The surface covered by this nanobody lay across helices and neighboring loops of an Rha family transcriptional regulator, where small nonpolar side chains mingled with polar and charged ones. All structures here were generated by a model, and all effects on binding were predicted from them rather than measured.

Target sequence: MSGLDKAITAAGGKRRLALALNIKPSSLSRWIHKYQGQVPPKRVIQVYEATGITPHELRPDLHPNPTSGLPENDTATAQKESD

Starting nanobody: EVQLVESGGGLVQPGGSLRLSCAASGFTFSNYMMSWVRQAPGKGLEWIGRIGIRGFTIYNPSLKSLVTISRDNSKNTLYLQMNSLRAEDTATYYCARVRRGVPLSPFDGIHELDYWGQGTTVTVSS

Structure prediction before any mutation:
């Protein structure tokens, strides 16, 4: 399940996500069909702020660290999953 | 400790405008998304909207034309501008901080809020 799929689910559908981002539905369809479900780099933070799906989940190629793109001050709650 | 203190409430005439403020302390304000919520007397909570750390706003669709959320990170202050007020806008208005690390709803963001202010009361009456 891609990060874009998670964002669509969080918003309650493709149309709802497009409305939340203030973009045309055709732009969102292009991300899905032409760009292999990838959120454009310029939209990653906007999608995060609309849905809570992290930059790491949306574009792991651009944000390989799970906390990349997030403010640093909340690191006290960071959790190692392998423990 | 996290504190959120709303101000600017009061009595206002129908058709009037009002700007509410929320002073934040005890956390790095610029690192958190923030939200406004209201509760009319005897009613449930109604989510107004959210503003992101980069200033991107999302509003309850039923309120979108009536409200504007803004923030001033240099003053640790969140704002709610309300225009064309009606009697049904009478409510207690709450400032709230958005929990990090959880999925967010762009339509009803009440369940993602971890700290709330005490509220400021707005009464719209002639």

Numbering runs sequentially along each chain, not by an antibody scheme, and CDR1, CDR2 and CDR3 are the binder's variable loops. The starting design had no reliable placement on the target.

The first variant, with asparagine in place of Leu104 in CDR3, was predicted to bind more weakly than the start. A hydrophobic side chain had become a polar amide, but neither design could be positioned with confidence, so no contacts explained the result. Leucine stayed.

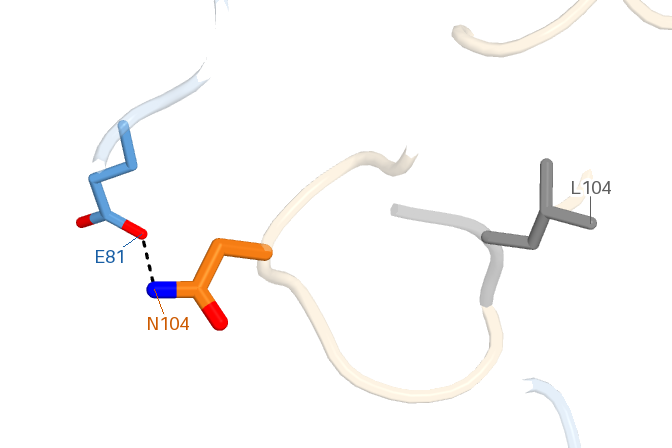
Asparagine (orange) in place of Leu104 (gray), with target Glu81 (blue) and the old binder laid onto the new pose. The close-ups each come from a single predicted structure, whose polar contacts are dashed; the text counts only contacts that most of the models share.

Valine in place of Pro106, also in CDR3, was expected to help, and this became the best design so far. The binder now took a definite position, with Val106 against target Ala10's neighbor Ala11 and against Ala20. A compact hydrophobic side chain probably suited these helical alanines, although release from proline's backbone constraint may also have mattered.

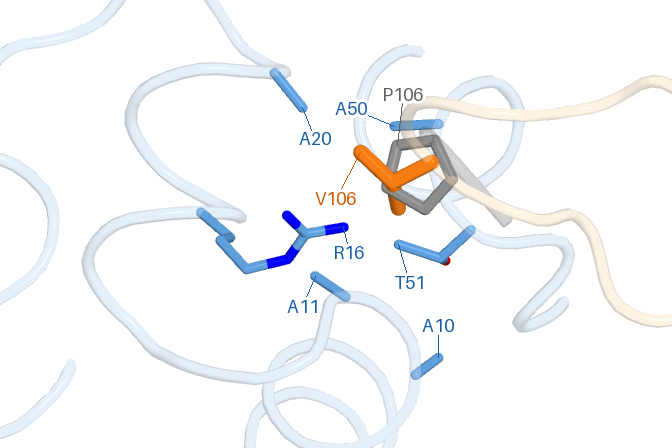
Valine in place of Pro106, with target Ala10, Ala11, Arg16, Ala20, Ala50 and Thr51.

Phenylalanine in place of Met33 in CDR1 was predicted to be advantageous and was kept. Both side chains rested against target Tyr48 and Glu49, where the rigid ring may have fitted better. Elsewhere, binder Phe56 gained packing and a backbone hydrogen bond with Glu49, and binder Arg54 bonded to the backbone of target Gly69, while binder Arg50 lost its bond to the Glu49 backbone.

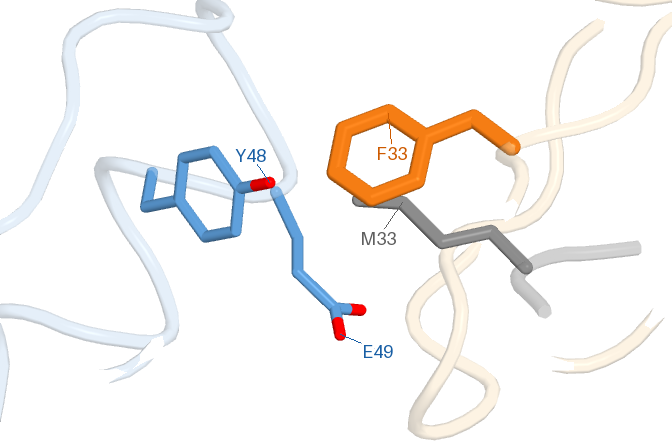
Phenylalanine in place of Met33, with target Tyr48 and Glu49.

A CDR2 variant with proline in place of Ile53 and glutamine in place of Arg54 was computed to be unfavorable and was dropped. Position 53 lost its backbone hydrogen bond to target Glu49 and its contact with Pro71. Gln54 still held Glu49 but lacked arginine's salt bridge to it and its reach to target Ile45 and Gly69. Either set of losses could have contributed.

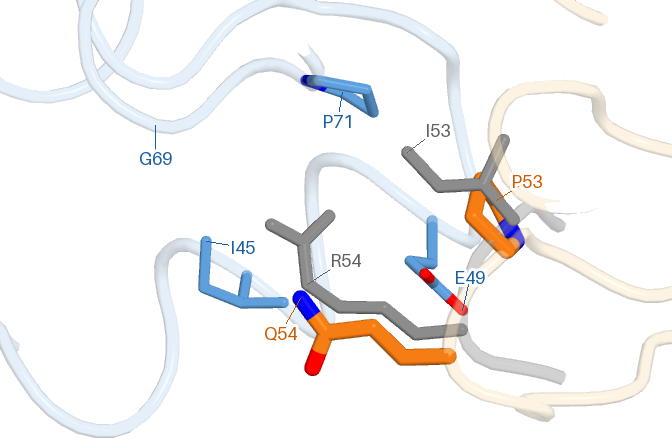
Proline and glutamine in place of Ile53 and Arg54, with target Ile45, Glu49, Gly69 and Pro71.

Asparagine in place of Thr28 in CDR1 was predicted to be tolerated, with no clear gain, and was not adopted. Threonine only grazed target Asn73 and Asp74, and asparagine only Asp74, which suggested a peripheral position.

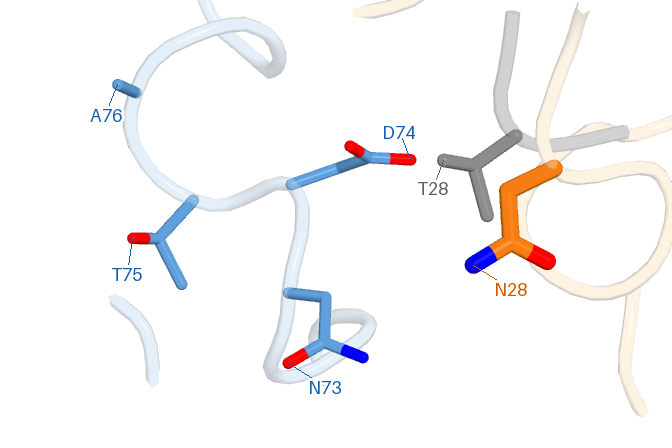
Asparagine in place of Thr28, with target Asn73, Asp74, Thr75 and Ala76.

With proline in place of Ile53 and valine in place of Ile58, both in CDR2, the nanobody was predicted to bind more tightly, and both were carried forward. Proline, which has no backbone amide hydrogen, again gave up the bond to target Glu49, but this time nestled against both Glu49 and Pro71. The shorter Val58 kept target Ala50 and let go of Ala20. These contacts did not clearly explain the gain, and neither replacement could be credited alone.

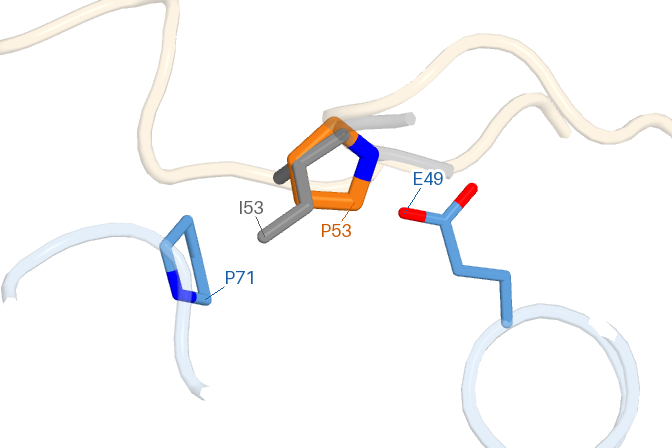
Proline in place of Ile53, with target Glu49 and Pro71 and the old binder laid onto the new pose.

Tryptophan in place of Phe33 in CDR1, together with tyrosine in place of Phe107 in CDR3, was expected to hurt greatly. Phe33 had lain against target Tyr48 and Glu49, and Phe107 against target Arg16 and Leu19, whereas the variant could not be reliably placed. The larger ring, the added hydroxyl or both may have been hard to accommodate. Both phenylalanines stayed.

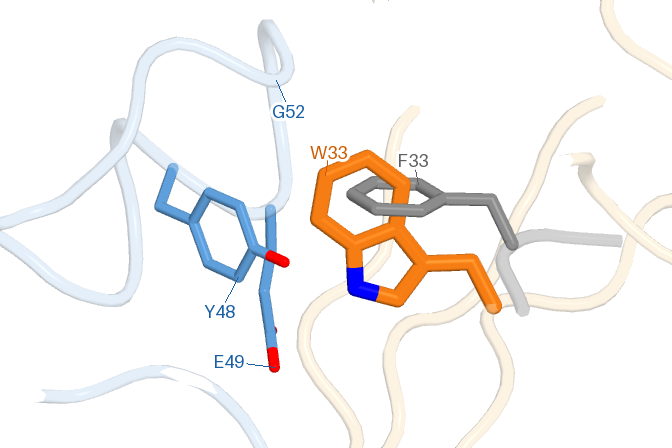
Tryptophan in place of Phe33, with target Tyr48, Glu49 and Gly52.

Glutamine in place of Arg54 and valine in place of Thr57, both in CDR2, were computed to be favorable together and joined the best design so far. Gln54 kept the backbone hydrogen bond and packing with target Glu49 while losing Ile45 and Gly69, and position 57 still only skimmed the target. Binder Phe56 gained target Ala20, binder Val106 traded Ala20 for target Ala10 and Thr51, and binder Pro103 and Leu104 each lost a contact. Arg54 had already lost its salt bridge in the preceding design, which may have made it cheaper to replace than before.

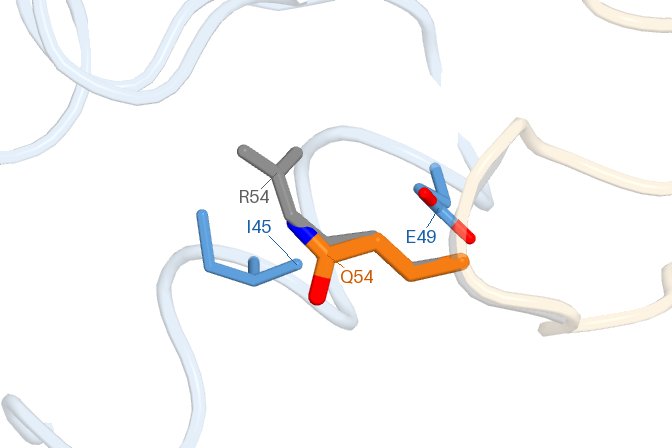
Glutamine in place of Arg54, with target Ile45 and Glu49 and the old binder laid onto the new pose.

A CDR3 variant carrying tyrosine in place of Val106 and glutamate in place of Phe107 was predicted to bind far more weakly and was discarded. Valine had covered target Ala10, Ala11 and Thr51, and phenylalanine Arg16, Leu19 and Ala20; now no dependable arrangement emerged. Extra bulk and a new charge were probably a poor combination for this largely nonpolar patch, despite its arginine.

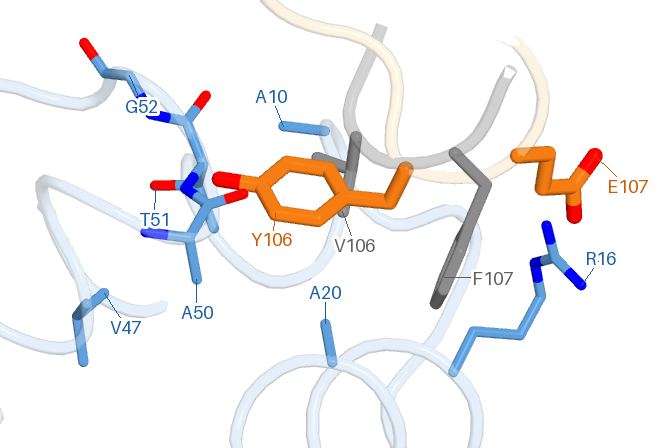
Tyrosine and glutamate in place of Val106 and Phe107, laid onto the earlier design's pose, with target Ala10, Arg16, Ala20 and Thr51.

Methionine in place of Phe33 in CDR1, with tyrosine in place of Gln54 in CDR2, was expected to make little difference and was not kept. Met33 met the same target residues as phenylalanine. Tyr54 retained the Glu49 contacts, reached target Ile45 and Pro71, and hydrogen-bonded to the backbone of Gly69 and Leu70. The binder shifted, making and breaking contacts elsewhere, so gains and losses may have cancelled.

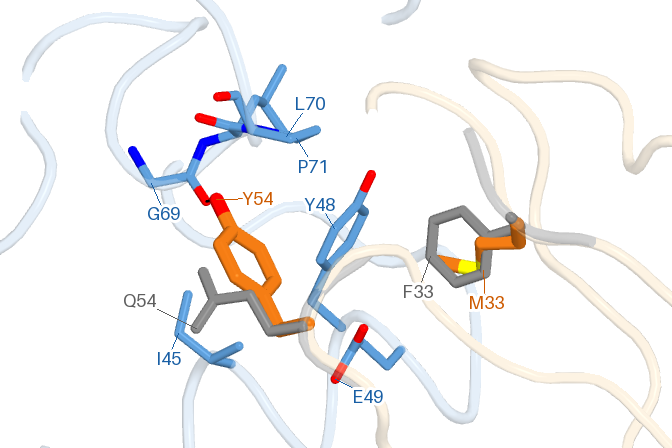
Methionine and tyrosine in place of Phe33 and Gln54, with target Ile45, Tyr48, Glu49, Gly69, Leu70 and Pro71.

Alanine in place of Val102 in CDR3 was predicted to be damaging, so valine remained. Valine had made no lasting contact, whereas alanine touched target Gly52. Other CDR3 contacts rearranged, and binder Phe56 and Val58 both lost target Ala20. Valine may therefore have acted indirectly, by shaping its loop.

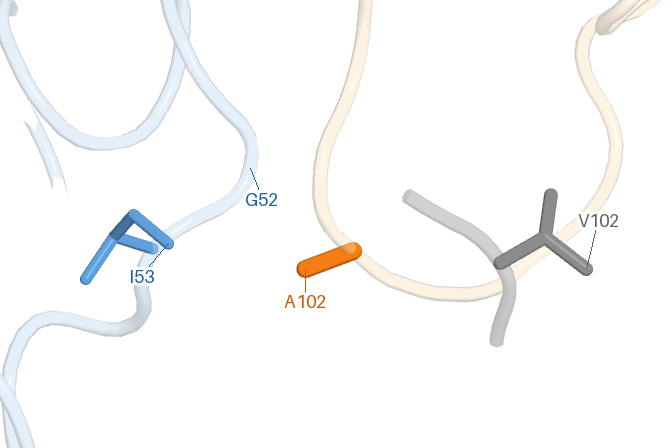
Alanine in place of Val102, with target Gly52 and Ile53 and the old binder laid onto the new pose.

Tyrosine in place of the binder's Gly52 in CDR2 was computed to be strongly unfavorable and was rejected. Glycine had only brushed target Glu49, yet with tyrosine the binder's position became uncertain. There may have been no room for a ring, or the loop may have needed glycine's backbone freedom.

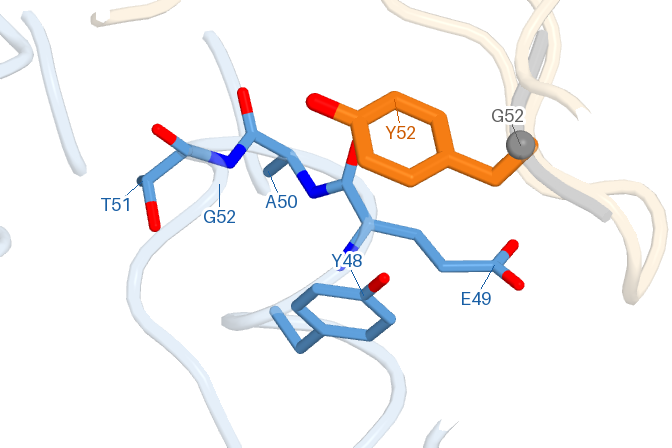
Tyrosine in place of binder Gly52, laid onto the earlier design's pose, with target Tyr48 through Gly52.

Combining asparagine in place of Tyr32 in CDR1 with valine in place of Phe56 in CDR2 was expected to hurt severely, and neither was retained. Asn32 lost tyrosine's hydrogen bond and packing with target Glu81. Val56 kept target Gln46 and Glu49 but no longer reached Ala20, Leu21 or Ala50. The binder moved, and its Gly55 lost a backbone bond to Glu49. The smaller side chains apparently could not cover what the two rings had.

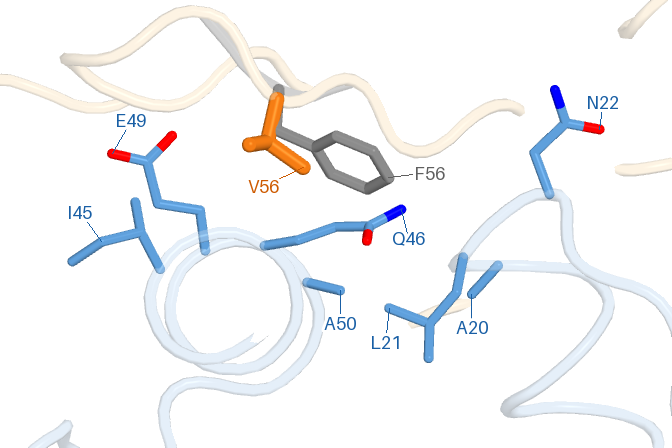
Valine in place of Phe56, with target Ala20, Leu21, Gln46, Glu49 and Ala50.

With serine in place of Asn31 in CDR1, the nanobody was predicted to bind more weakly, and asparagine stayed. Both residues leaned on target Pro71, so the contacts left the difference unexplained.

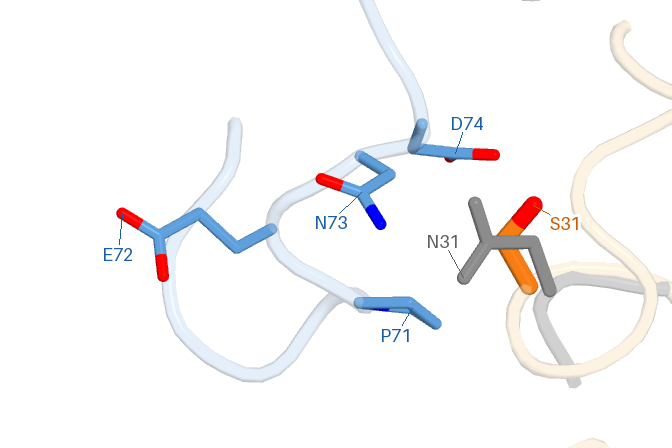
Serine in place of Asn31, with target Pro71, Glu72, Asn73 and Asp74.

Proline in place of Phe27 in CDR1, paired with leucine in place of Val58 in CDR2, was predicted to be highly damaging and was set aside. Pro27 lost phenylalanine's contact with target Glu81, while Leu58 touched target Ala20 and Ala50, as valine by then did. Despite gains in CDR3, binder Gly55, Phe56 and Pro61 lost contacts with target Glu49, Ala20 and Leu19, respectively. Proline may have distorted CDR1, or leucine may have nudged CDR2.

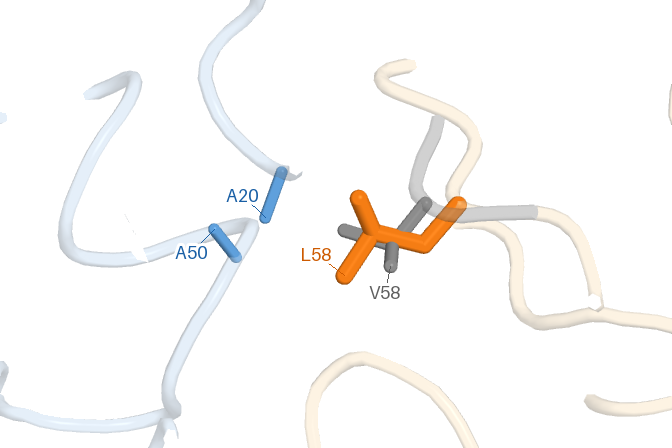
Leucine in place of Val58, with target Ala20 and Ala50.

A variant with methionine in place of Phe33 in CDR1 and leucine in place of Gln54 in CDR2 was computed to be very unfavorable and was not adopted. Met33 preserved the contacts with target Tyr48 and Glu49. Leu54 kept the backbone bond to Glu49 but rested against target Ile45 instead. Binder Arg50 and Arg100 gained contacts, but Gly55 lost its Glu49 bond and Phe56 lost target Ala20 and Ala50. Because Met33 had been tolerated alongside Tyr54, leucine was implicated, perhaps because its side chain could not form hydrogen bonds in these partly polar surroundings.

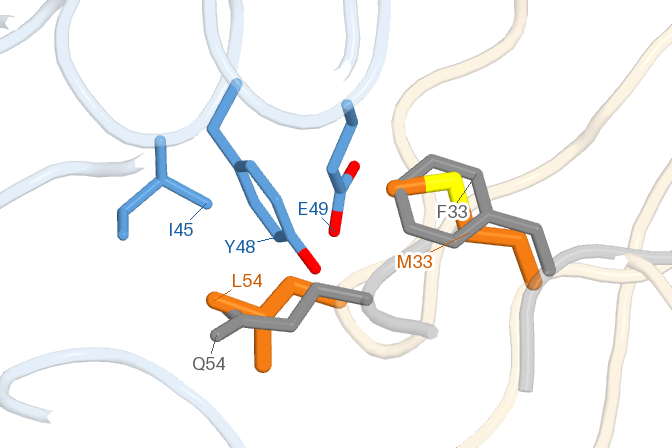
Methionine and leucine in place of Phe33 and Gln54, with target Ile45, Tyr48 and Glu49.

The best design overall came from the eighth variant and differed from the start by carrying Phe33, Pro53, Gln54, Val57, Val58 and Val106. It was predicted to bind far more tightly than the starting nanobody, although its modelled interface was only moderately confident.

Final nanobody: EVQLVESGGGLVQPGGSLRLSCAASGFTFSNYFMSWVRQAPGKGLEWIGRIGPQGFVVYNPSLKSLVTISRDNSKNTLYLQMNSLRAEDTATYYCARVRRGVPLSVFDGIHELDYWGQGTTVTVSS

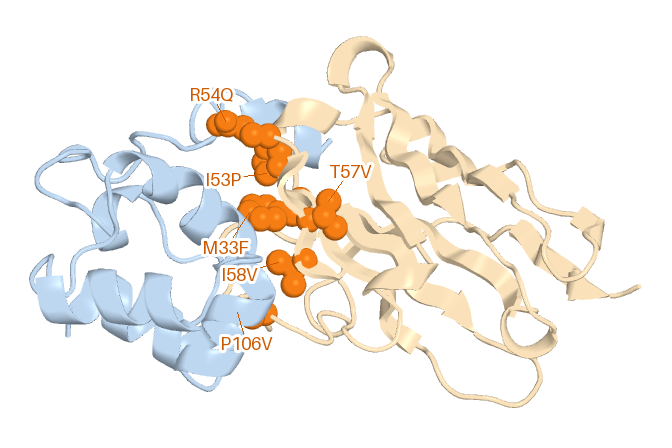
The whole final complex, with the target pale blue, the binder pale orange and the side chains that differ from the start as orange spheres.

Taken together, the predictions favored a binder that surrounded target Glu49. Binder positions 54 to 56 held it through backbone hydrogen bonds, with Phe33 and Pro53 alongside, while the ring of Phe56 spanned the gap to target Ala20 and Leu21. The preferred loop had glycine at 52, valine at 58 and a side chain capable of hydrogen bonding at 54. Context mattered, since Pro53 and Gln54 were unfavorable as a pair early on, yet both appeared in the best design.

On the alanine-rich helical patch, the predictions favored hydrophobic CDR3 residues: compact valine at 106 and phenylalanine at 107, with Leu104 beside target Thr51 and Val102 in apparent support. Around the rim, they favored keeping binder Phe27 and Tyr32 against target Glu81 and binder Asn31 against target Pro71; the salt bridge from binder Arg100 to target Asp74 went untested. They argued against tyrosine at binder position 52, leucine at 54 and, on the evidence of paired replacements only, enlarging 33 or 106, making 107 more polar, or removing the rings at 27, 32 and 56.